# Fitting a minibinder to an SCP2 domain-containing protein

The binder covers a largely helical surface of its target, an SCP2 domain-containing protein from unclassified Chloroflexota. Methionine, leucine, phenylalanine and valine form a hydrophobic patch there, accompanied by polar and positively charged side chains.

Target sequence: MLRAVVSLSIDYLGKLCKGFDLAEEKMAKFPTPQWTQAFMDKLNHDAQYGEIARNWEGDIYLIIDPSGSLSSQVVMYFDLWHGKCRQAYVVDNLDAQKPAFTFKAPYDTMVRVMKGELHVMQALLTRKVHLEGNFTVLMRSVPVVLDFVRCAQEITDSIV

Starting binder, 92 residues: QPEPEIAKRLRSFIELFKEEGIQAVIEFRAYAIEELSPEENLKALREKYKDMEGKEALKDILRSFYYRQPDNYEGEMSEEELEEVVAEVDDV

All structures and binding effects here are computed rather than measured. Each candidate makes one change to the running best, initially the starting binder.

## Phe28 to Ile

Problem: Phe28, in the binder's second helix, rests against target Met121, Leu125, Phe135, Met139 and Val142. If we swap in Ile, does the binder's predicted hold differ?

Solution: Yes, it is predicted to hold on far better, and this candidate becomes the running best. Ile28 touches only target Leu125 and Met139, while binder Tyr31 gains a backbone hydrogen bond to target Gln122 and binder Glu20 meets target Arg140. The smaller hydrophobic side chain may let the helix settle more comfortably.

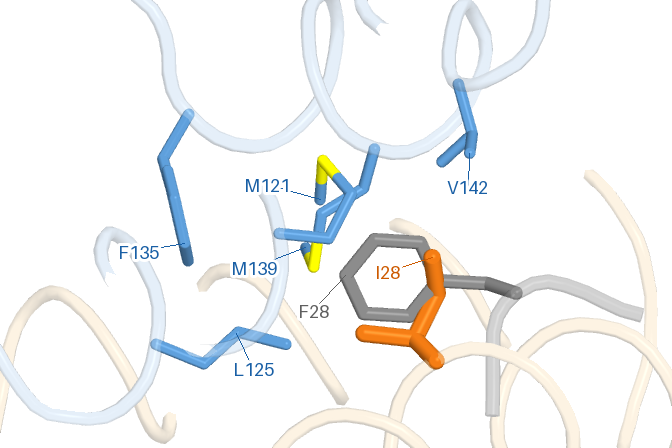
Phe28 to Ile, with the old side chain gray, the new one orange, and target Met121, Leu125, Phe135, Met139 and Val142 blue. Each close-up shows one of several predicted models, with close polar atoms joined by dashes; the text goes by what most predictions agree on, which may be fewer bonds.

## Glu34 to Tyr

Problem: Binder Glu34, in a loop, touches target Gln122 and Thr126 and forms a salt bridge with Lys128. How would Tyr alter engagement with the target?

Solution: It weakens predicted engagement. Tyr34 hydrogen-bonds to target Arg112 and touches Leu118 and Lys128, but the salt bridge and binder Tyr31's backbone bond disappear. The new contacts apparently cannot repay those losses.

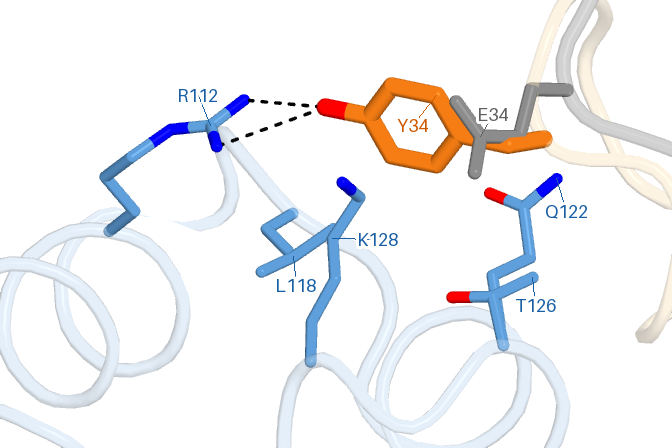
Glu34 to Tyr, with target Arg112, Leu118, Gln122, Thr126 and Lys128.

## Glu19 to Tyr

Problem: Glu19, in the binder's first helix, forms a salt bridge with target Arg140. Does Tyr here undermine what the running best does well?

Solution: No, it keeps pace in the prediction, and the running best stays. Tyr19 lies against target Arg140 while binder Glu20 takes over the salt bridge, which probably offsets the loss.

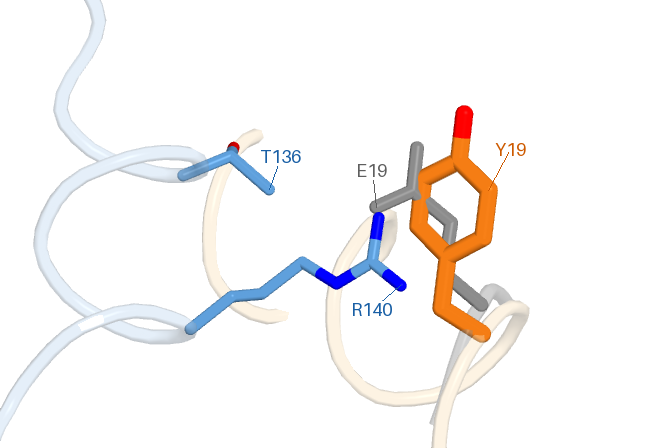
Glu19 to Tyr, with target Thr136 and Arg140.

## Glu20 to Gln

Problem: Binder Glu20, in the first helix, leans on target Arg140. Is the candidate with uncharged Gln a stronger binder than the running best?

Solution: No, it is computed to be about equivalent and is not kept. Gln20 only grazes target Arg140. Binder Pro38 gains contact with target His119, while binder Tyr31 loses its backbone bond to target Gln122 and binder Glu34 its contact there. Glu20's charge seems dispensable while Glu19 is present.

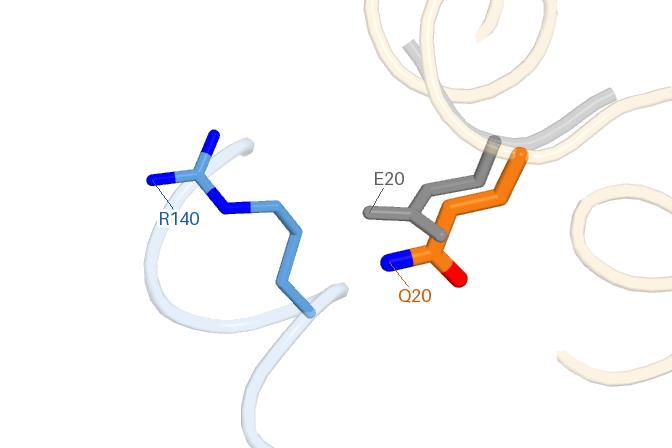
Glu20 to Gln, with target Arg140.

## Glu34 to Asn

Problem: Binder Glu34 pairs its charge with target Lys128 and contacts Gln122 and Thr126. Is binding lower or higher after a change to Asn?

Solution: Predicted binding is far lower. Asn34 hydrogen-bonds to target Gln122 but gives up Thr126 and Lys128. A shorter, neutral side chain cannot form the salt bridge, a likely part of the cost.

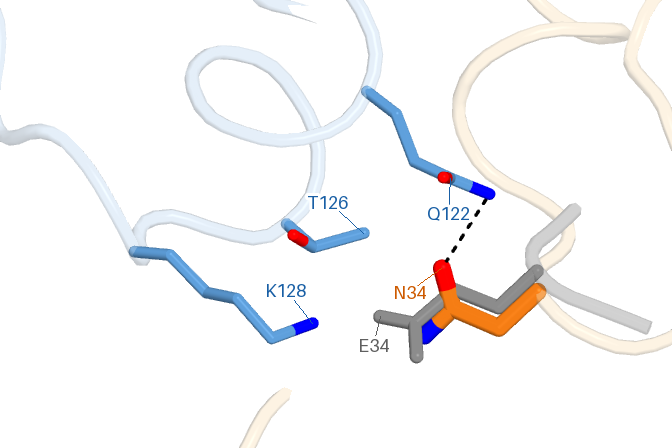
Glu34 to Asn, with target Gln122, Thr126 and Lys128.

## Glu19 to Arg

Problem: Binder Glu19 pairs with the positive charge of target Arg140. Does a change to Arg disrupt association?

Solution: No, modelled association is essentially unaffected, and Glu19 stays. Arg19 touches target Arg140 despite their like charges. Binder Glu20 forms a salt bridge with that arginine and binder Leu16 also reaches it, plausibly balancing the repulsion.

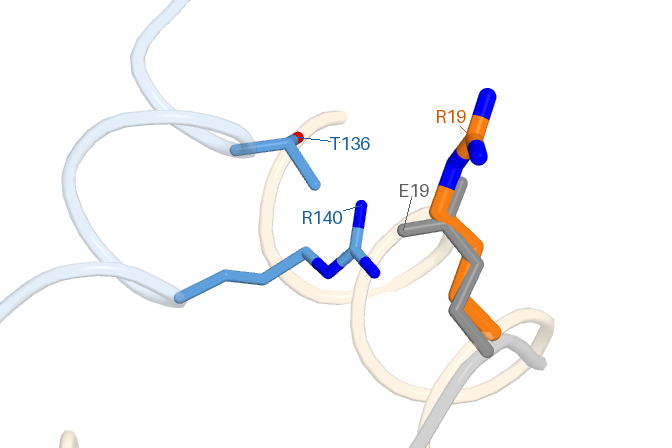
Glu19 to Arg, with target Thr136 and Arg140.

## Leu36 to Val

Problem: Binder Leu36, in a loop, just brushes target Gln122. With Val swapped in, does the binder hold on any differently?

Solution: Not really; the predicted hold is much as before, so Leu36 remains. Val36 makes a backbone hydrogen bond to target Gln122, while binder Tyr31 trades its own for a packing contact. Binder Leu16 and Glu34 add packing against target Arg140 and Lys128, respectively. The rearrangement appears to be an even exchange.

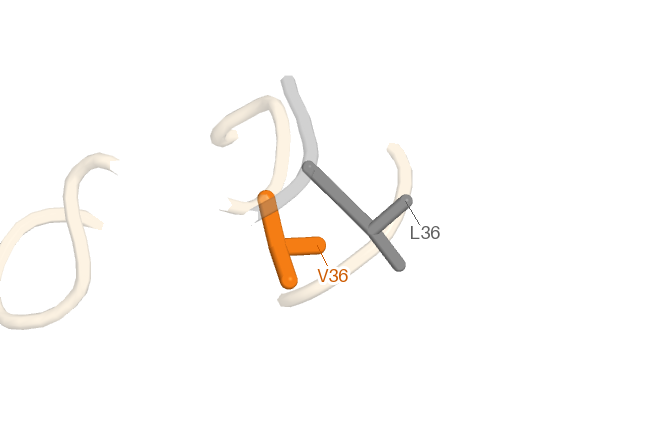
Leu36 to Val, with no target residue near enough to draw.

## Glu34 to Gly

Problem: Binder Glu34 reaches target Gln122, Thr126 and Lys128. How would Gly, which has no side chain, affect engagement?

Solution: It weakens computed engagement. Gly34 scarcely meets target Gln122, and binder Tyr31 and Ile33 lose their backbone bonds to it, although binder Leu16 gains contact with target Arg140. Tyr, Asn and Gly all forfeit the salt bridge, suggesting that the charge matters. The contacts do not explain why Asn fares worst.

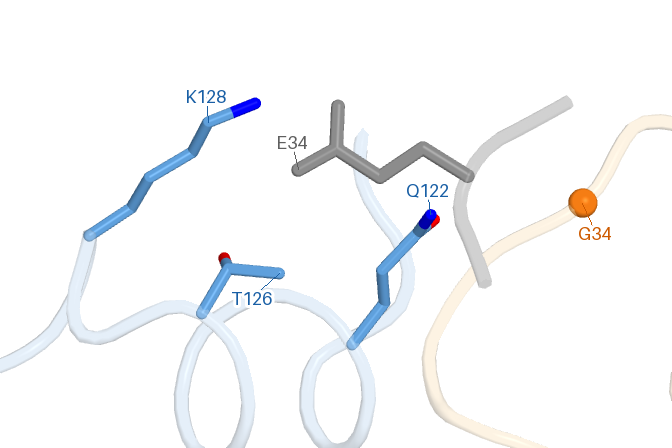
Glu34 to Gly, with target Gln122, Thr126 and Lys128.

## Tyr31 to Ser

Problem: Binder Tyr31, in the second helix, lies against target His119, Met121, Leu125 and Val142, with a backbone hydrogen bond to Gln122. Does Ser undermine the running best?

Solution: Yes, it greatly undermines predicted binding. Ser31 makes only a backbone hydrogen bond to target His119. Binder Ile28 shifts from target Leu125 to Val142, and binder Ser12 and Glu20 lose target Phe135 and Arg140, respectively. The large ring probably helps seat the whole interface.

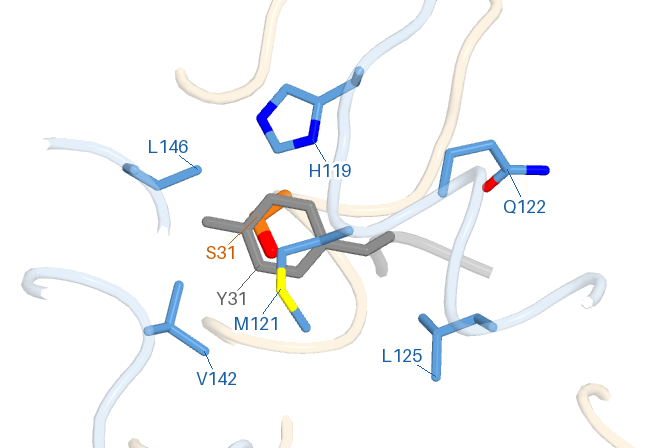
Tyr31 to Ser, with target His119, Met121, Gln122, Leu125, Val142 and Leu146.

## Arg9 to Gly

Problem: Binder Arg9, in the first helix, hydrogen-bonds to the backbone of target Leu124 and touches Phe135 and the like-charged Arg127. Is the Gly candidate a stronger binder?

Solution: No, it is predicted to be far weaker. Gly9 has no lasting target contact, though binder Phe13 now meets target Leu125. Arginine's hydrogen bond and packing seem to outweigh any repulsion, and glycine may also loosen the helix.

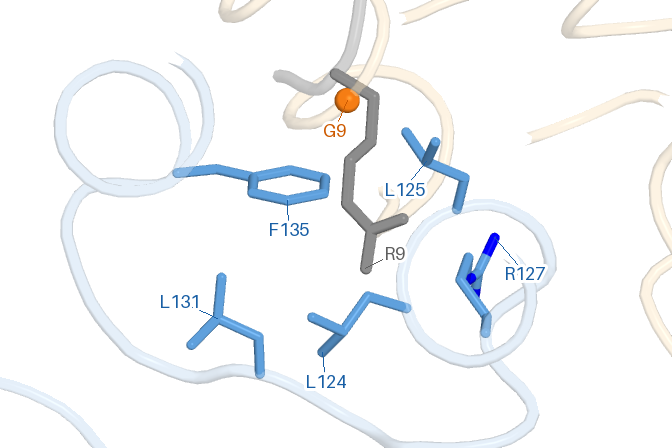
Arg9 to Gly, with target Leu124, Leu125, Arg127, Leu131 and Phe135.

## Ala24 to Tyr

Problem: Binder Ala24, in the second helix, makes no consistent contact with the target. Is binding lower or higher with Tyr?

Solution: Predicted binding is higher, and this candidate becomes the running best. Tyr24 rests on target Met139 and hydrogen-bonds to its backbone, so the longer reach likely supplies a new anchor. Binder Leu16 gains target Thr136 and Arg140, while binder Phe13 and Glu20 lose target Met139 and Arg140, respectively. The backbone bond to target Gln122 passes from binder Tyr31 to Leu36.

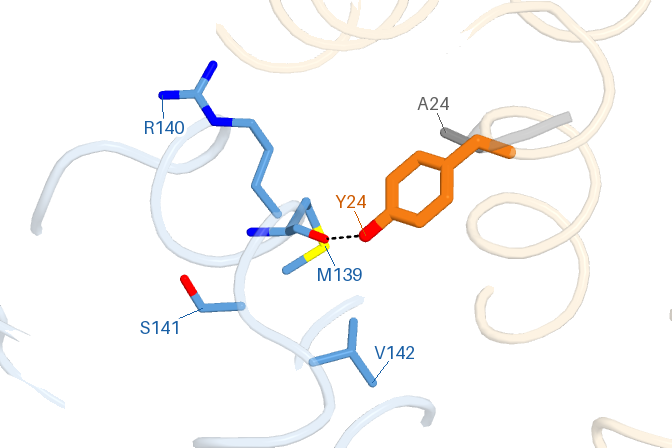
Ala24 to Tyr, with target Met139, Arg140, Ser141 and Val142.

## Glu76 to Asp

Problem: Binder Glu76, in a loop, forms a salt bridge with target Arg127. Does Asp disrupt association?

Solution: Yes, modelled association suffers. Asp76 has no stable target contact. Binder Gln69 loses its hydrogen bond to target Arg127 and binder Phe65 leaves target Leu125, though binder Arg9 gains packing against target Arg127. Asp keeps the charge but, one carbon shorter, probably cannot span the gap.

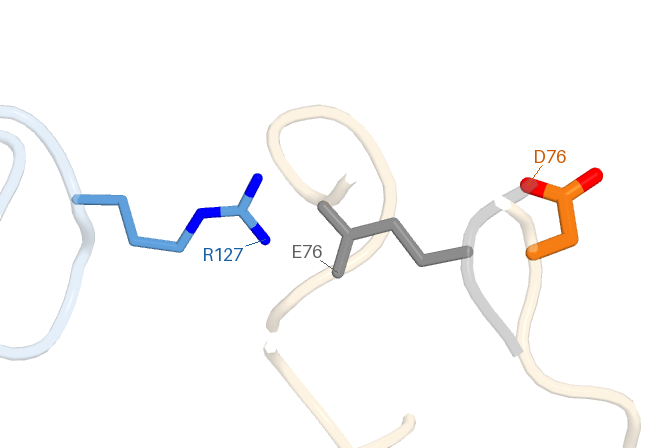
Glu76 to Asp, with target Arg127.

## Tyr31 to His

Problem: Binder Tyr31 now contacts target His119, Met121, Gln122, Leu125 and Val142. If we swap in His, does the hold differ?

Solution: Yes, the binder is predicted to hold less well. His31 retains only target Met121, while binder Phe13 picks up target Phe135. The smaller, more polar ring seems unable to cover the same surface.

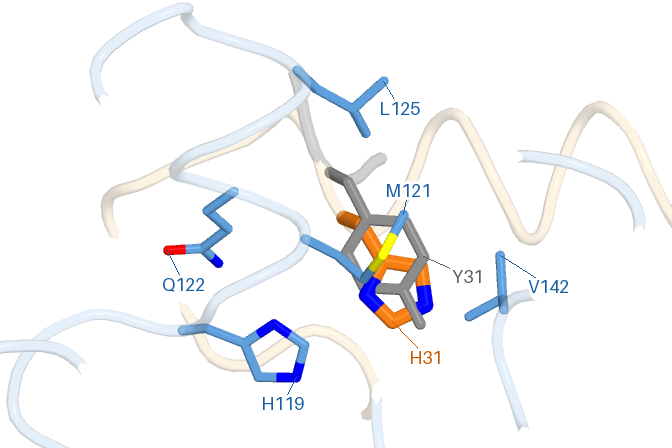
Tyr31 to His, with target His119, Met121, Gln122, Leu125 and Val142.

## Ile6 to Lys

Problem: Binder Ile6, in the first helix, makes glancing contact with target Arg127. How would Lys alter engagement?

Solution: Engagement is expected to weaken. Lys6 finds no steady partner on the target, and target Arg127 loses its hydrogen bond with binder Gln69 and its salt bridge with binder Glu76. The added positive charge may disturb this network.

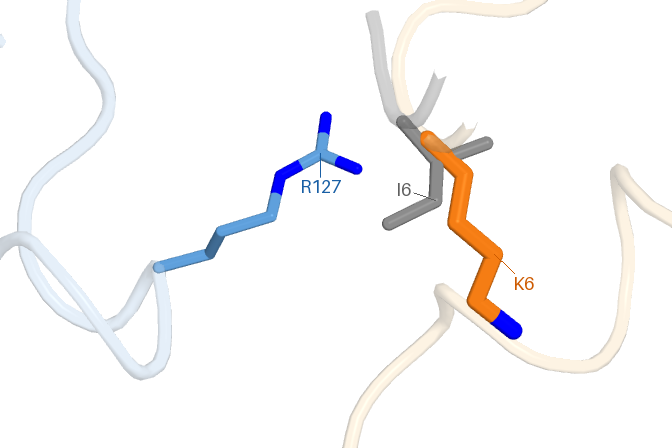
Ile6 to Lys, with target Arg127.

## Tyr31 to Thr

Problem: Binder Tyr31 spans target His119, Met121, Gln122, Leu125 and Val142. Does Thr undermine what the running best does well?

Solution: Yes, severely, according to the prediction. Thr31 touches only target Met121. Binder Tyr24 and Glu34 lose packing against target Met139 and Thr126, respectively, and binder Leu36 loses its backbone bond. With Ser and Thr costing more than His, a broad ring appears important here.

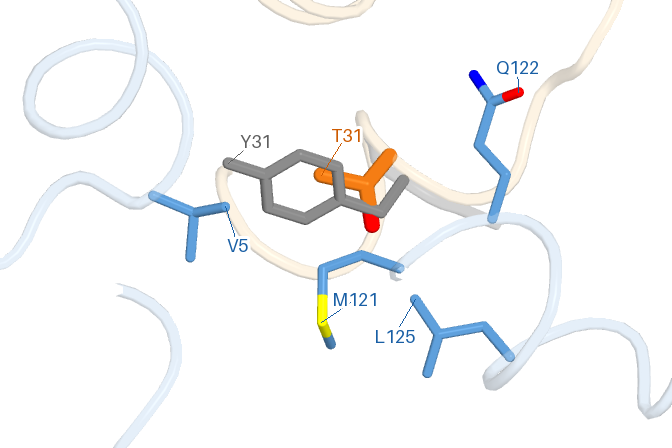
Tyr31 to Thr, with the old binder overlaid on the new pose and target Val5, Met121, Gln122 and Leu125 drawn.

## Glu19 to Tyr, alongside Tyr24

Problem: With Tyr24 in the binder, its Glu19 still pairs with target Arg140. Is a Tyr19 candidate stronger than this running best?

Solution: No, it is predicted to be about equivalent and is set aside. Tyr19 touches target Thr136 and Arg140, and binder Gln69 loses its bond to target Arg127. Binder Glu20 again supplies the salt bridge, probably compensating.

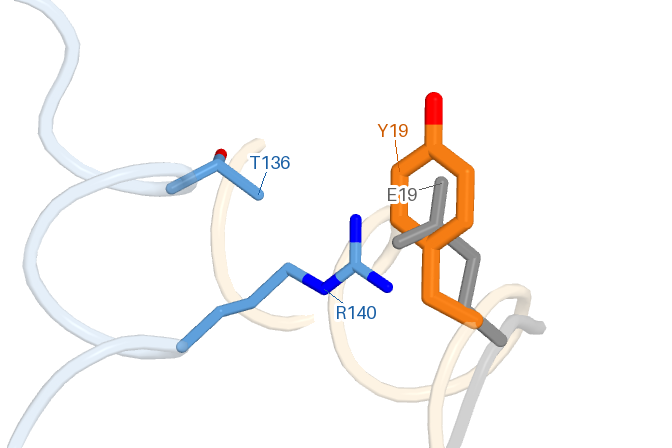
Glu19 to Tyr, with target Thr136 and Arg140.

## Arg29 to Phe

Problem: Binder Arg29, in the second helix, has no persistent target contact. Is binding lower or higher after a change to Phe?

Solution: Computed binding is higher, making this the running best. Phe29 has no persistent target contact either, and the only gain is binder Pro70 touching target Arg127. The contacts do not readily explain the result; an effect on the binder's own fold is possible.

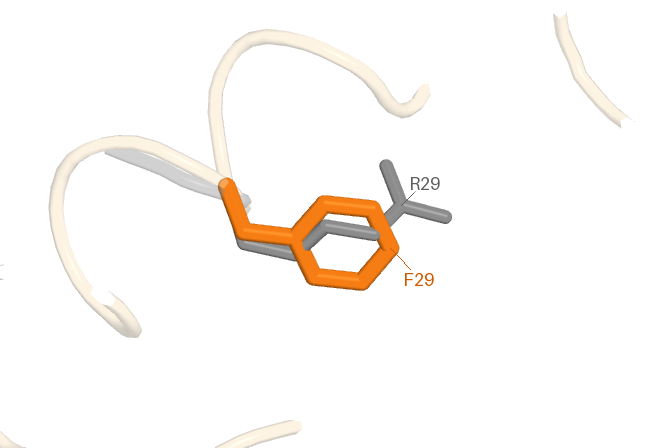
Arg29 to Phe, with no target residue near enough to draw.

## Glu19 to Arg, alongside Tyr24 and Phe29

Problem: Binder Glu19 retains its salt bridge to target Arg140. Does Arg disrupt association in this setting?

Solution: No, predicted association is about the same, and the change is not kept. Arg19 sits against the like-charged target Arg140, which gains a salt bridge with binder Glu20 and contact with binder Tyr24. The neighbouring acid again seems to cover the loss.

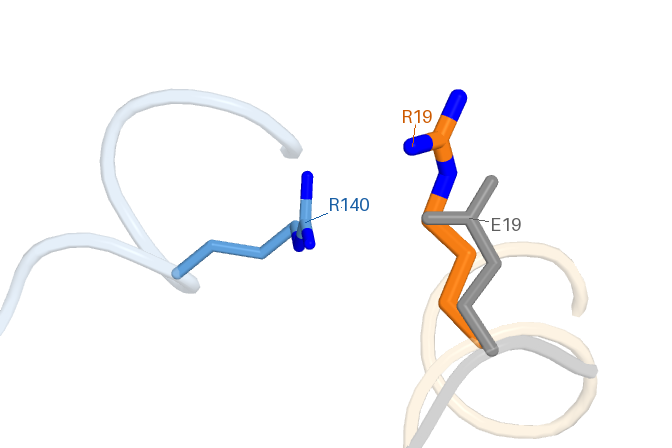
Glu19 to Arg, with target Arg140.

## What this target wants from a binder

The overall best carries Phe28 to Ile, Ala24 to Tyr and Arg29 to Phe. It is predicted to bind far better than the starting binder, and its interface is modelled with confidence.

Final sequence: QPEPEIAKRLRSFIELFKEEGIQYVIEIFAYAIEELSPEENLKALREKYKDMEGKEALKDILRSFYYRQPDNYEGEMSEEELEEVVAEVDDV

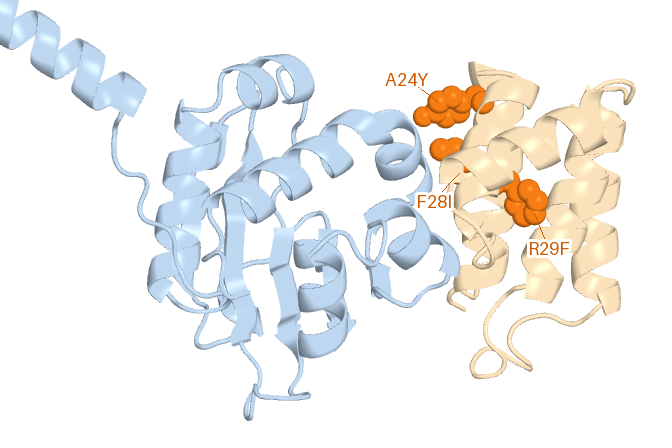
The whole final complex, with the target pale blue, the binder pale orange and the changed side chains as orange spheres.

On the hydrophobic patch, the predictions favor a large aromatic ring at binder position 31, the more compact Ile over Phe at 28, and a Tyr at 24 that reaches the backbone of target Met139. They also prefer Phe to Arg at binder position 29, for unclear reasons.

Around the patch, they favor long charged side chains: binder Arg9 for the backbone of target Leu124, binder Glu34 for target Lys128, and binder Glu76 for target Arg127. Binder positions 19, 20 and 36 tolerate the changes tried, although an acid always remains at 19 or 20 to meet target Arg140.

The predictions argue against shrinking binder Tyr31, stripping the side chain from Arg9, neutralizing Glu34, shortening Glu76, or placing Lys at position 6, near target Arg127.